# Reshaping a minibinder against a HicA family toxin

The target was a bacterial addiction module toxin of the HicA family, possibly a single domain of it, with this sequence: MIEPLRNVPVRKLIRALERDGFLYRRLKGSQRVYRHPDGRRVVIHYHHGGDTLPAGTLRQILSATNWNEDDLRRLGLIE

The starting design was a helical minibinder of 66 residues: MSEETIKKAAQVLVEAGIASAESAYRMVSMIADENPDATEEELINFIKDNVKESPEAARNYFKKMQ

The two are predicted to dock like this:
């Protein structure tokens, strides 16, 4: 599941989080904390929106979101 | 962070038409708890920036909160 995401820039991943109802909540530092009203919490560390993310980070994000393959297609992250 | 500060920041969301007073207060309270060393100015500017730069993201958040 993470292989199609390895070439996705982090800005596209952030847009997917926002479409799925997450909102950025950290005021300071390089880490981005995104919270969903249902309690899900995603932490992303990046410097530039064009960066891609390491596989370990992608696994953490997929675990934190509980996105399945249908979610990934719906959010435009995979075909 | 004081109740007055949280209400002040939440009012930004209310005046933008993005959230009810109750839901805005709840969201801003969570942000304040997650950022205990933030100043009032930093919190208010953060909320204003979200409304200005990411209004659709803010609307989606509150849509899911209901």
């Amino acid at each position: 599941m993470i292989e199609p995401l390895r070439n996705v820039p982090v800005r596209k991943l952030i847009r997917a989080l926002e479409r799925d109802g997450f909102l950025y909540r950290r005021l300071k530092g390089s880490q981005r904390v995104y919270r969903h009203p249902d309690g899900r919490r995603v932490v992303i560390h990046y410097h530039h929106g064009g960066d891609t993310l390491p596989a370990g980070t992608l696994r953490q994000i997929l675990s934190a979101t509980n996105w399945n393959e249908d979610d990934l297609r719906r959010l435009g992250l995979i075909e | 962070m004081s109740e007055e500060t949280i209400k002040k920041a939440a009012q930004v969301l209310v005046e933008a038409g993005i959230a009810s007073a109750e839901s805005a207060y709840r969201m801003v309270s969570m942000i304040a708890d997650e950022n205990p060393d933030a100043t009032e100015e930093e919190l208010i500017n953060f909320i204003k920036d979200n409304v200005k730069e990411s209004p659709e993201a803010a609307r989606n958040y509150f849509k899911k909160m209901q």

The site ran from a target helix bearing Glu18, through a loop spanning Leu23 to Lys28, to Arg35, His36 and Pro37 on and just after a strand. It offered positive charges at Arg25, Lys28 and Arg35, and nonpolar surface at Leu23, Leu27 and Pro37. The binder met it mainly with its second, third and fourth helices.

All structures and binding effects described here were computed, and none was measured in an experiment. Each mutant was made from the best design so far, called the working design, and compared with it.

## E42D

Shortening the binder's Glu42 to aspartate reduced predicted binding. Glu42, on helix 3, had formed a salt bridge with the target's Lys28, whereas the mutant could not be placed on the target with confidence. Aspartate keeps the charge but is one methylene shorter, so it may have lacked the necessary reach.

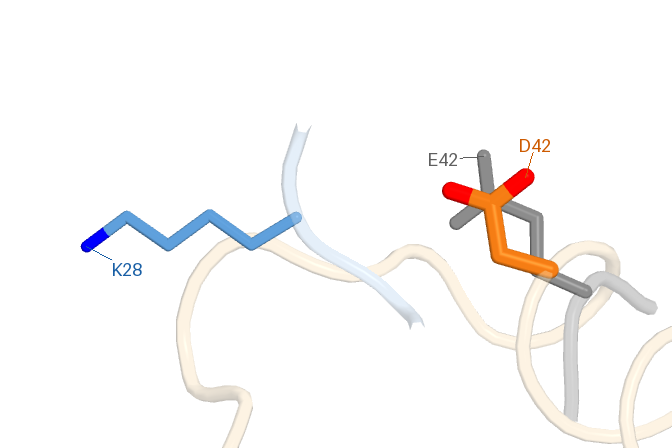
E42D beside target Lys28, with the old side chain in gray, the new one in orange and the target's residues in blue. These views use one predicted model apiece and draw its polar contacts as dashes; some don't hold up in repeat predictions, and the text doesn't count them.

## M30A and A57I

Predicted binding was reduced when M30A and A57I were made together. The binder's Met30, on helix 2, had rested against target Arg25, and its Ala57, on helix 4, against target Glu18. No reliable complex emerged. Alanine may have left a gap, or the branched isoleucine may have crowded a close contact, but the pair could not separate these effects.

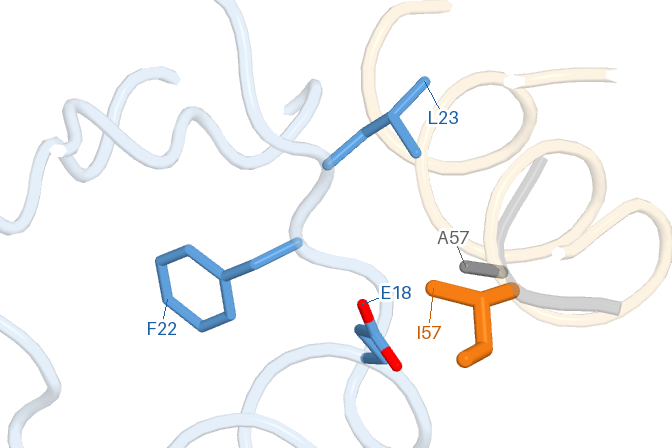
A57I overlaid on the earlier design's pose, with target Glu18, Phe22 and Leu23.

## Y61D

With aspartate in place of the binder's Tyr61, predicted binding was reduced. This helix 4 tyrosine had lain against target Leu23, His36 and Pro37 while hydrogen bonding to Arg25. The mutant's position was uncertain, but a short, charged side chain was probably a poor cover for the surface the ring had occupied.

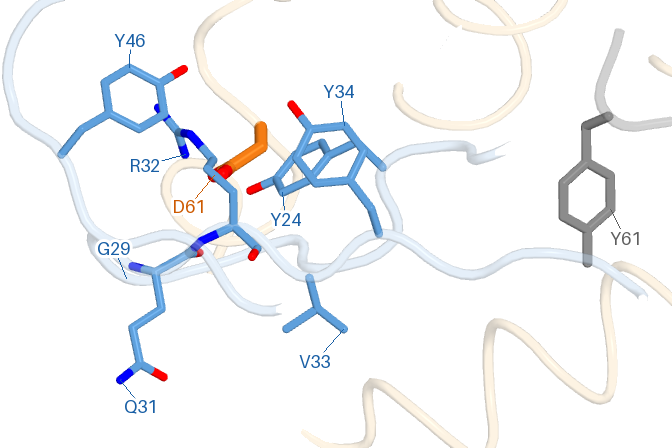
Y61D overlaid on the earlier design's pose, with target residues including Tyr24, Arg32 and Tyr34.

## N35F and M65Y

Introducing two aromatics, N35F and M65Y, reduced predicted binding. The binder's Asn35, in the loop after helix 2, had touched target Leu27, and its Met65, on helix 4, had touched target Pro37. Rings can suit such nonpolar partners if there is room, yet this mutant had no dependable bound arrangement. Either change could have been responsible.

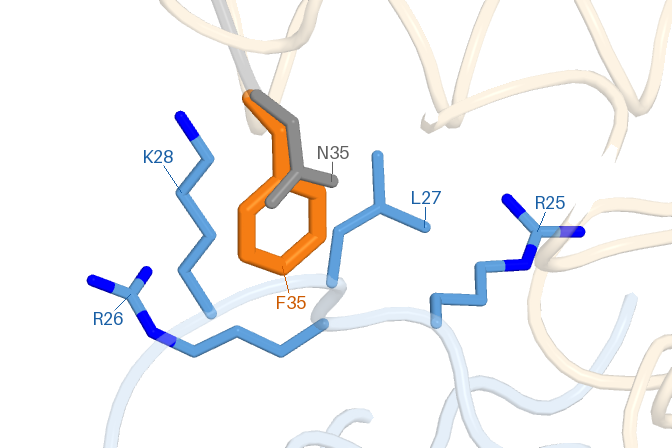
N35F overlaid on the earlier design's pose, with target Arg25, Arg26, Leu27 and Lys28.

## Y61F

Changing the binder's Tyr61 to phenylalanine reduced predicted binding, and the complex became uncertain. Phenylalanine retains a ring that could cover target Leu23, His36 and Pro37 and lacks only the hydroxyl. This suggested that the tyrosine's hydrogen bond to target Arg25 mattered in its own right.

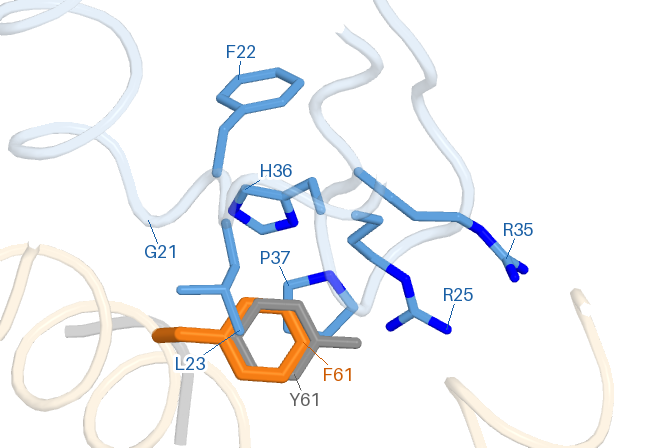
Y61F among target residues including Leu23, Arg25, His36 and Pro37.

## N50E

The N50E mutant showed reduced predicted binding. The binder's Asn50, on helix 3, had only grazed target Leu23 and Tyr24, and no trustworthy placement was obtained with glutamate. Such light contacts did not explain the loss.

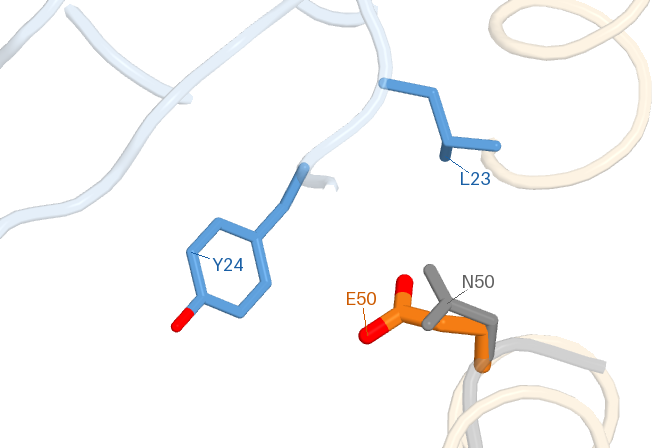
N50E overlaid on the earlier design's pose, with target Leu23 and Tyr24.

## M30E

Replacing the binder's Met30 with glutamate improved predicted binding. Methionine had simply leaned on target Arg25, whereas Glu30 formed a salt bridge with it. A side chain of similar length now complemented the arginine's charge, which probably accounted for the gain.

M30E was carried into the working design. In that design, binder Glu34 paired with target Arg25 as well as its original partner Arg35, and binder Asn35 hydrogen bonded to the Arg25 backbone.

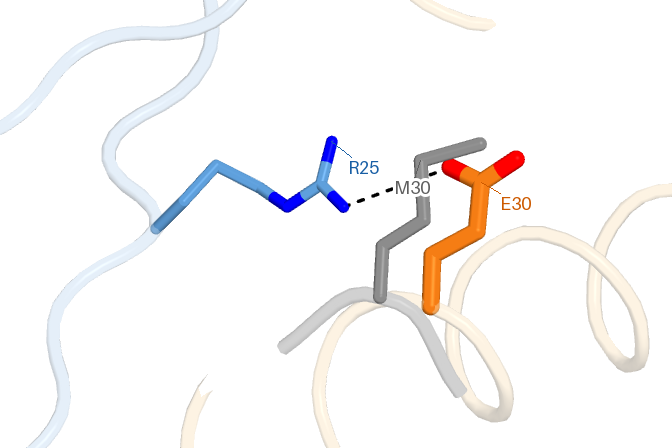
M30E beside target Arg25.

## E30D and A57M

Together, E30D and A57M greatly reduced predicted binding. The binder's Glu30 had supplied the new salt bridge to target Arg25, and its Ala57 had sat against target Glu18; the mutant gave no credible complex. Lost reach at 30 and excess bulk at 57 were both plausible causes. As with M30A and A57I, neither change was tested alone.

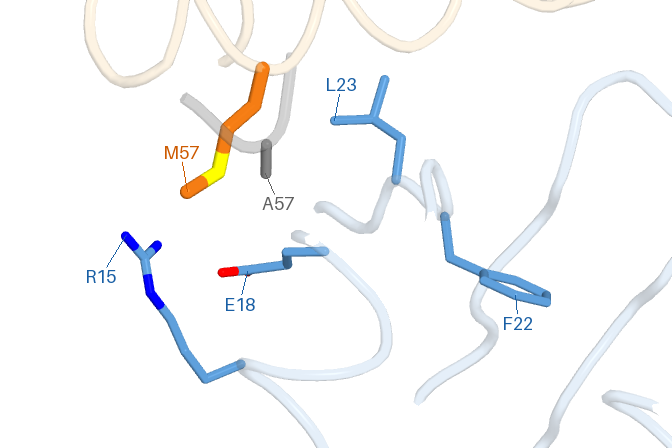
A57M with target Arg15, Glu18, Phe22 and Leu23.

## E34D

Predicted binding was sharply reduced by E34D. From helix 2, the binder's Glu34 had formed salt bridges with both Arg25 and Arg35 of the target. With aspartate, the binder had no well-defined position. Reaching two arginines at once is geometrically demanding, and the shorter acid probably could not do it.

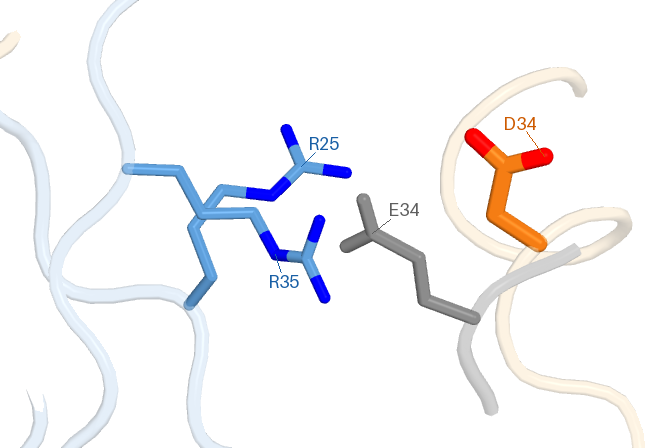
E34D with target Arg25 and Arg35.

## N60S

Serine in place of the binder's Asn60 reduced predicted binding. On helix 4, the asparagine had hydrogen bonded to the backbone of target Glu18, while serine only brushed Glu18, Arg19 and Gly21. Binder Lys64 gained a contact with target Gly21, which apparently did not compensate. A backbone partner has little freedom to move toward a shortened side chain.

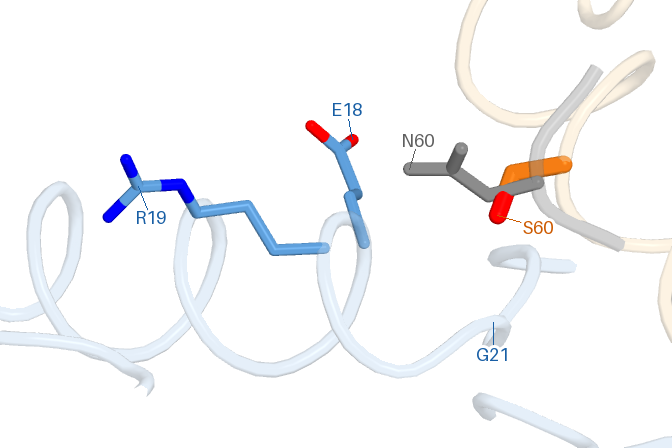
N60S with target Glu18, Arg19 and Gly21.

## K64Q

K64Q left predicted binding essentially unchanged. Near the end of binder helix 4, glutamine lay against target His36 and Pro37 just as lysine had, and binder Leu43 picked up a contact with target Leu27. The positive charge therefore seemed dispensable for this packing role. The working design kept Lys64.

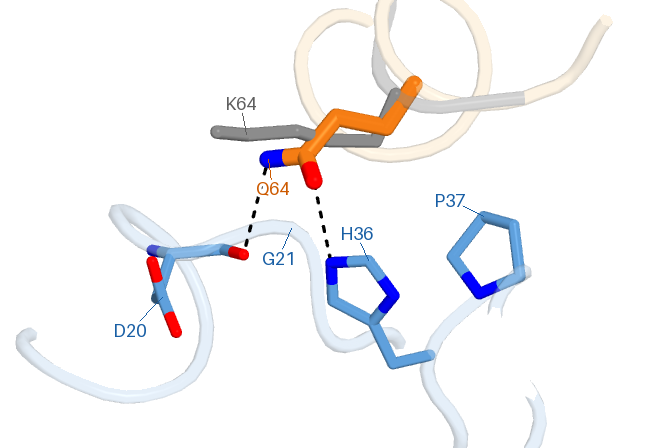
K64Q with target Asp20, Gly21, His36 and Pro37.

## N60Y

When the binder's Asn60 became tyrosine, predicted binding was greatly reduced. Asparagine had made the hydrogen bond to the target's Glu18 backbone, and the mutant could not be reliably positioned. A large ring may not have fitted so near the target's main chain. Taken with N60S, this pointed to a need for the amide's particular size and geometry.

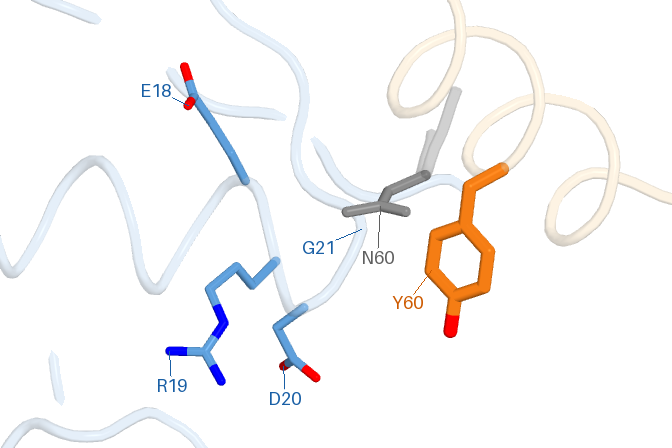
N60Y with target Glu18, Arg19, Asp20 and Gly21.

## E42W

Tryptophan at binder position 42 reduced predicted binding. The salt bridge to target Lys28 gave way to packing against target Leu27, while binder Phe46 lost its own contact with that leucine. In effect, one ring replaced another on Leu27 at the price of a charge pair. Both this mutant and E42D were consistent with a preference for an acid long enough to reach Lys28.

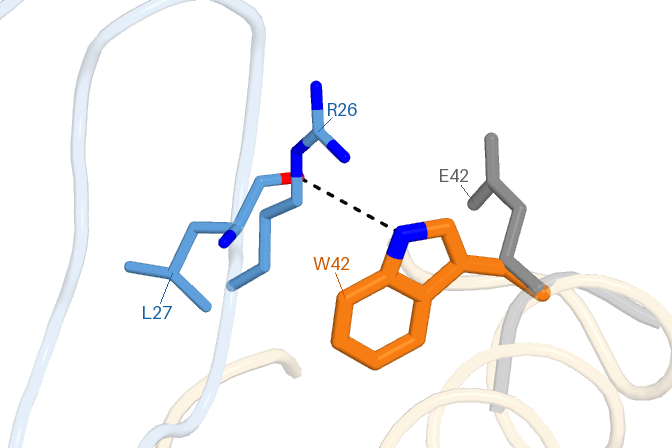
E42W with target Arg26 and Leu27, the old binder overlaid on the new pose.

## Y61L

The Y61L change strongly reduced predicted binding and left the bound arrangement unresolved. Leucine is hydrophobic, but it has neither the broad ring that had met target Leu23, His36 and Pro37 nor a hydroxyl for Arg25. Aspartate, phenylalanine and leucine had all fallen short, suggesting that binder Tyr61 served by combining packing with hydrogen bonding.

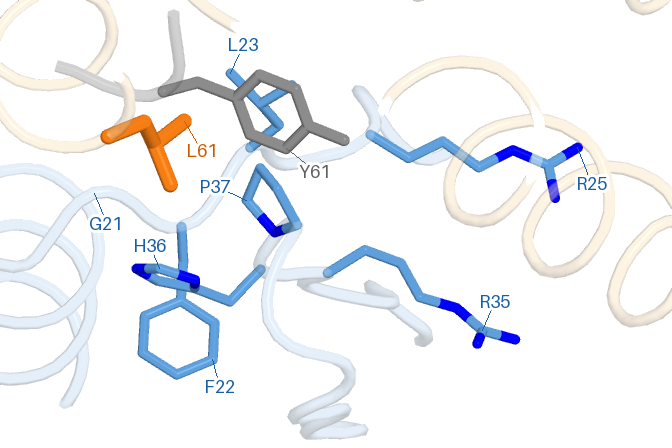
Y61L among target residues including Leu23, Arg25, His36 and Pro37.

## N35E

Predicted binding was greatly reduced with glutamate at binder position 35. The loop asparagine had hydrogen bonded to the backbone of target Arg25 and rested on Leu27; the mutant yielded no convincing complex. An amide can donate a hydrogen bond to a backbone carbonyl and a carboxylate cannot, which may explain why an acid fared poorly even beside a positively charged loop.

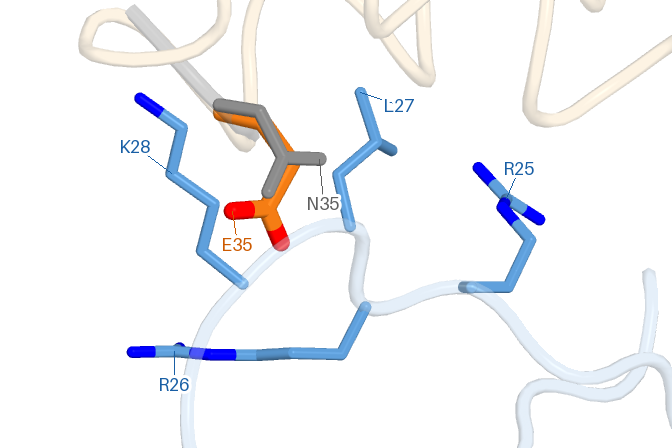
N35E overlaid on the earlier design's pose, with target Arg25, Arg26, Leu27 and Lys28.

## M27L and S54K

The combination of M27L and S54K improved predicted binding. On binder helix 2, Leu27 kept methionine's contact with target Leu23 and added one with Arg25. In the loop before helix 4, Ser54 had scarcely reached target Glu18, whereas Lys54 lay against it and formed a salt bridge, though it also came near the like charge of target Arg32.

The gain could have come from broader packing, the new charge pair or both. Both changes joined M30E in the working design.

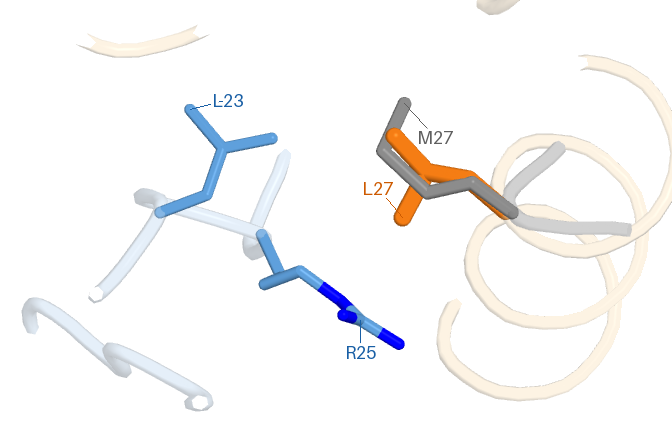
M27L with target Leu23 and Arg25.

## A58L

Enlarging the binder's Ala58 to leucine improved predicted binding. From helix 4, alanine had made only marginal contact with target Leu23, while leucine packed against it. The larger side chain probably filled spare room around a nonpolar residue already contacted by binder Leu27 and Tyr61. The change was kept.

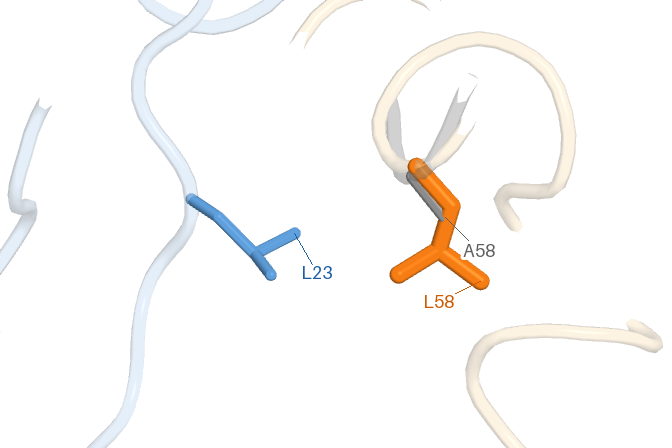
A58L beside target Leu23.

## E34Q

Exchanging the binder's Glu34 for glutamine reduced predicted binding. Gln34 still hydrogen bonded to target Arg25 and touched Arg35, but both salt bridges were gone. Glutamine preserved length without charge, and aspartate had preserved charge without length, so the position appeared to need both.

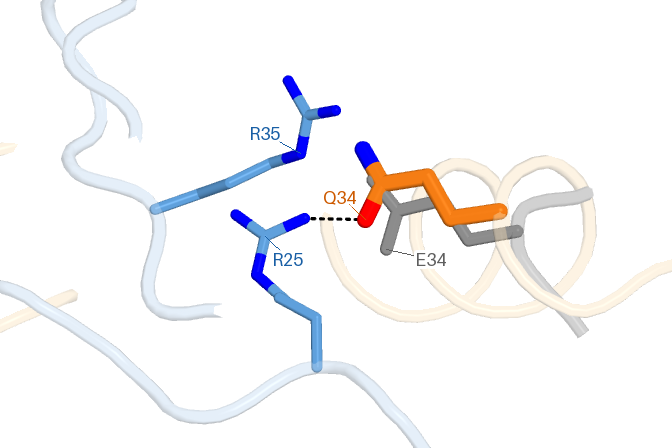
E34Q with target Arg25 and Arg35.

## The design with M27L, M30E, S54K and A58L

The best design carried M27L, M30E, S54K and A58L. Its predicted binding was greatly improved over the start, and its interface was modelled with confidence.

Its sequence was: MSEETIKKAAQVLVEAGIASAESAYRLVSEIADENPDATEEELINFIKDNVKEKPEALRNYFKKMQ

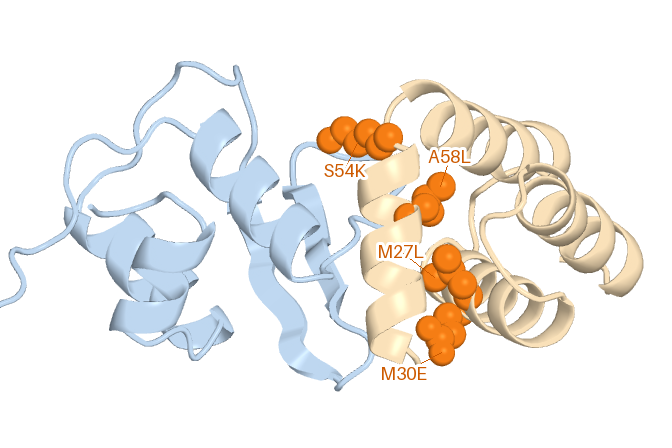
The whole final complex, with the target in pale blue, the binder in pale orange and the side chains that differ from the start as orange spheres.

## What this target wanted from a binder

The predictions favored glutamates facing the target's basic side chains: binder Glu30 for Arg25, Glu34 for Arg25 and Arg35, and Glu42 for Lys28. They also favored nonpolar packing around target Leu23, most clearly from binder Leu58. Binder Leu27 and Lys54, the latter opposite target Glu18, were supported only as a pair. Binder Ile31 and Phe46 added packing along the target loop but were never varied.

Elsewhere, the preferred side chains combined shape with hydrogen bonding: tyrosine at binder position 61, and asparagines at 35 and 60 to engage the target's backbone. Position 64 accepted either lysine or glutamine.

The predictions argued against shortening or neutralizing the acids at binder positions 34 and 42, removing the ring or hydroxyl at 61, and resizing the residue at 60. Extra bulk at 57 and aromatics at 35 and 65 were suspect, although tested only in pairs. Glutamate at 35 or 50 was also disfavored, so added negative charge improved predicted binding only where it met a basic side chain directly.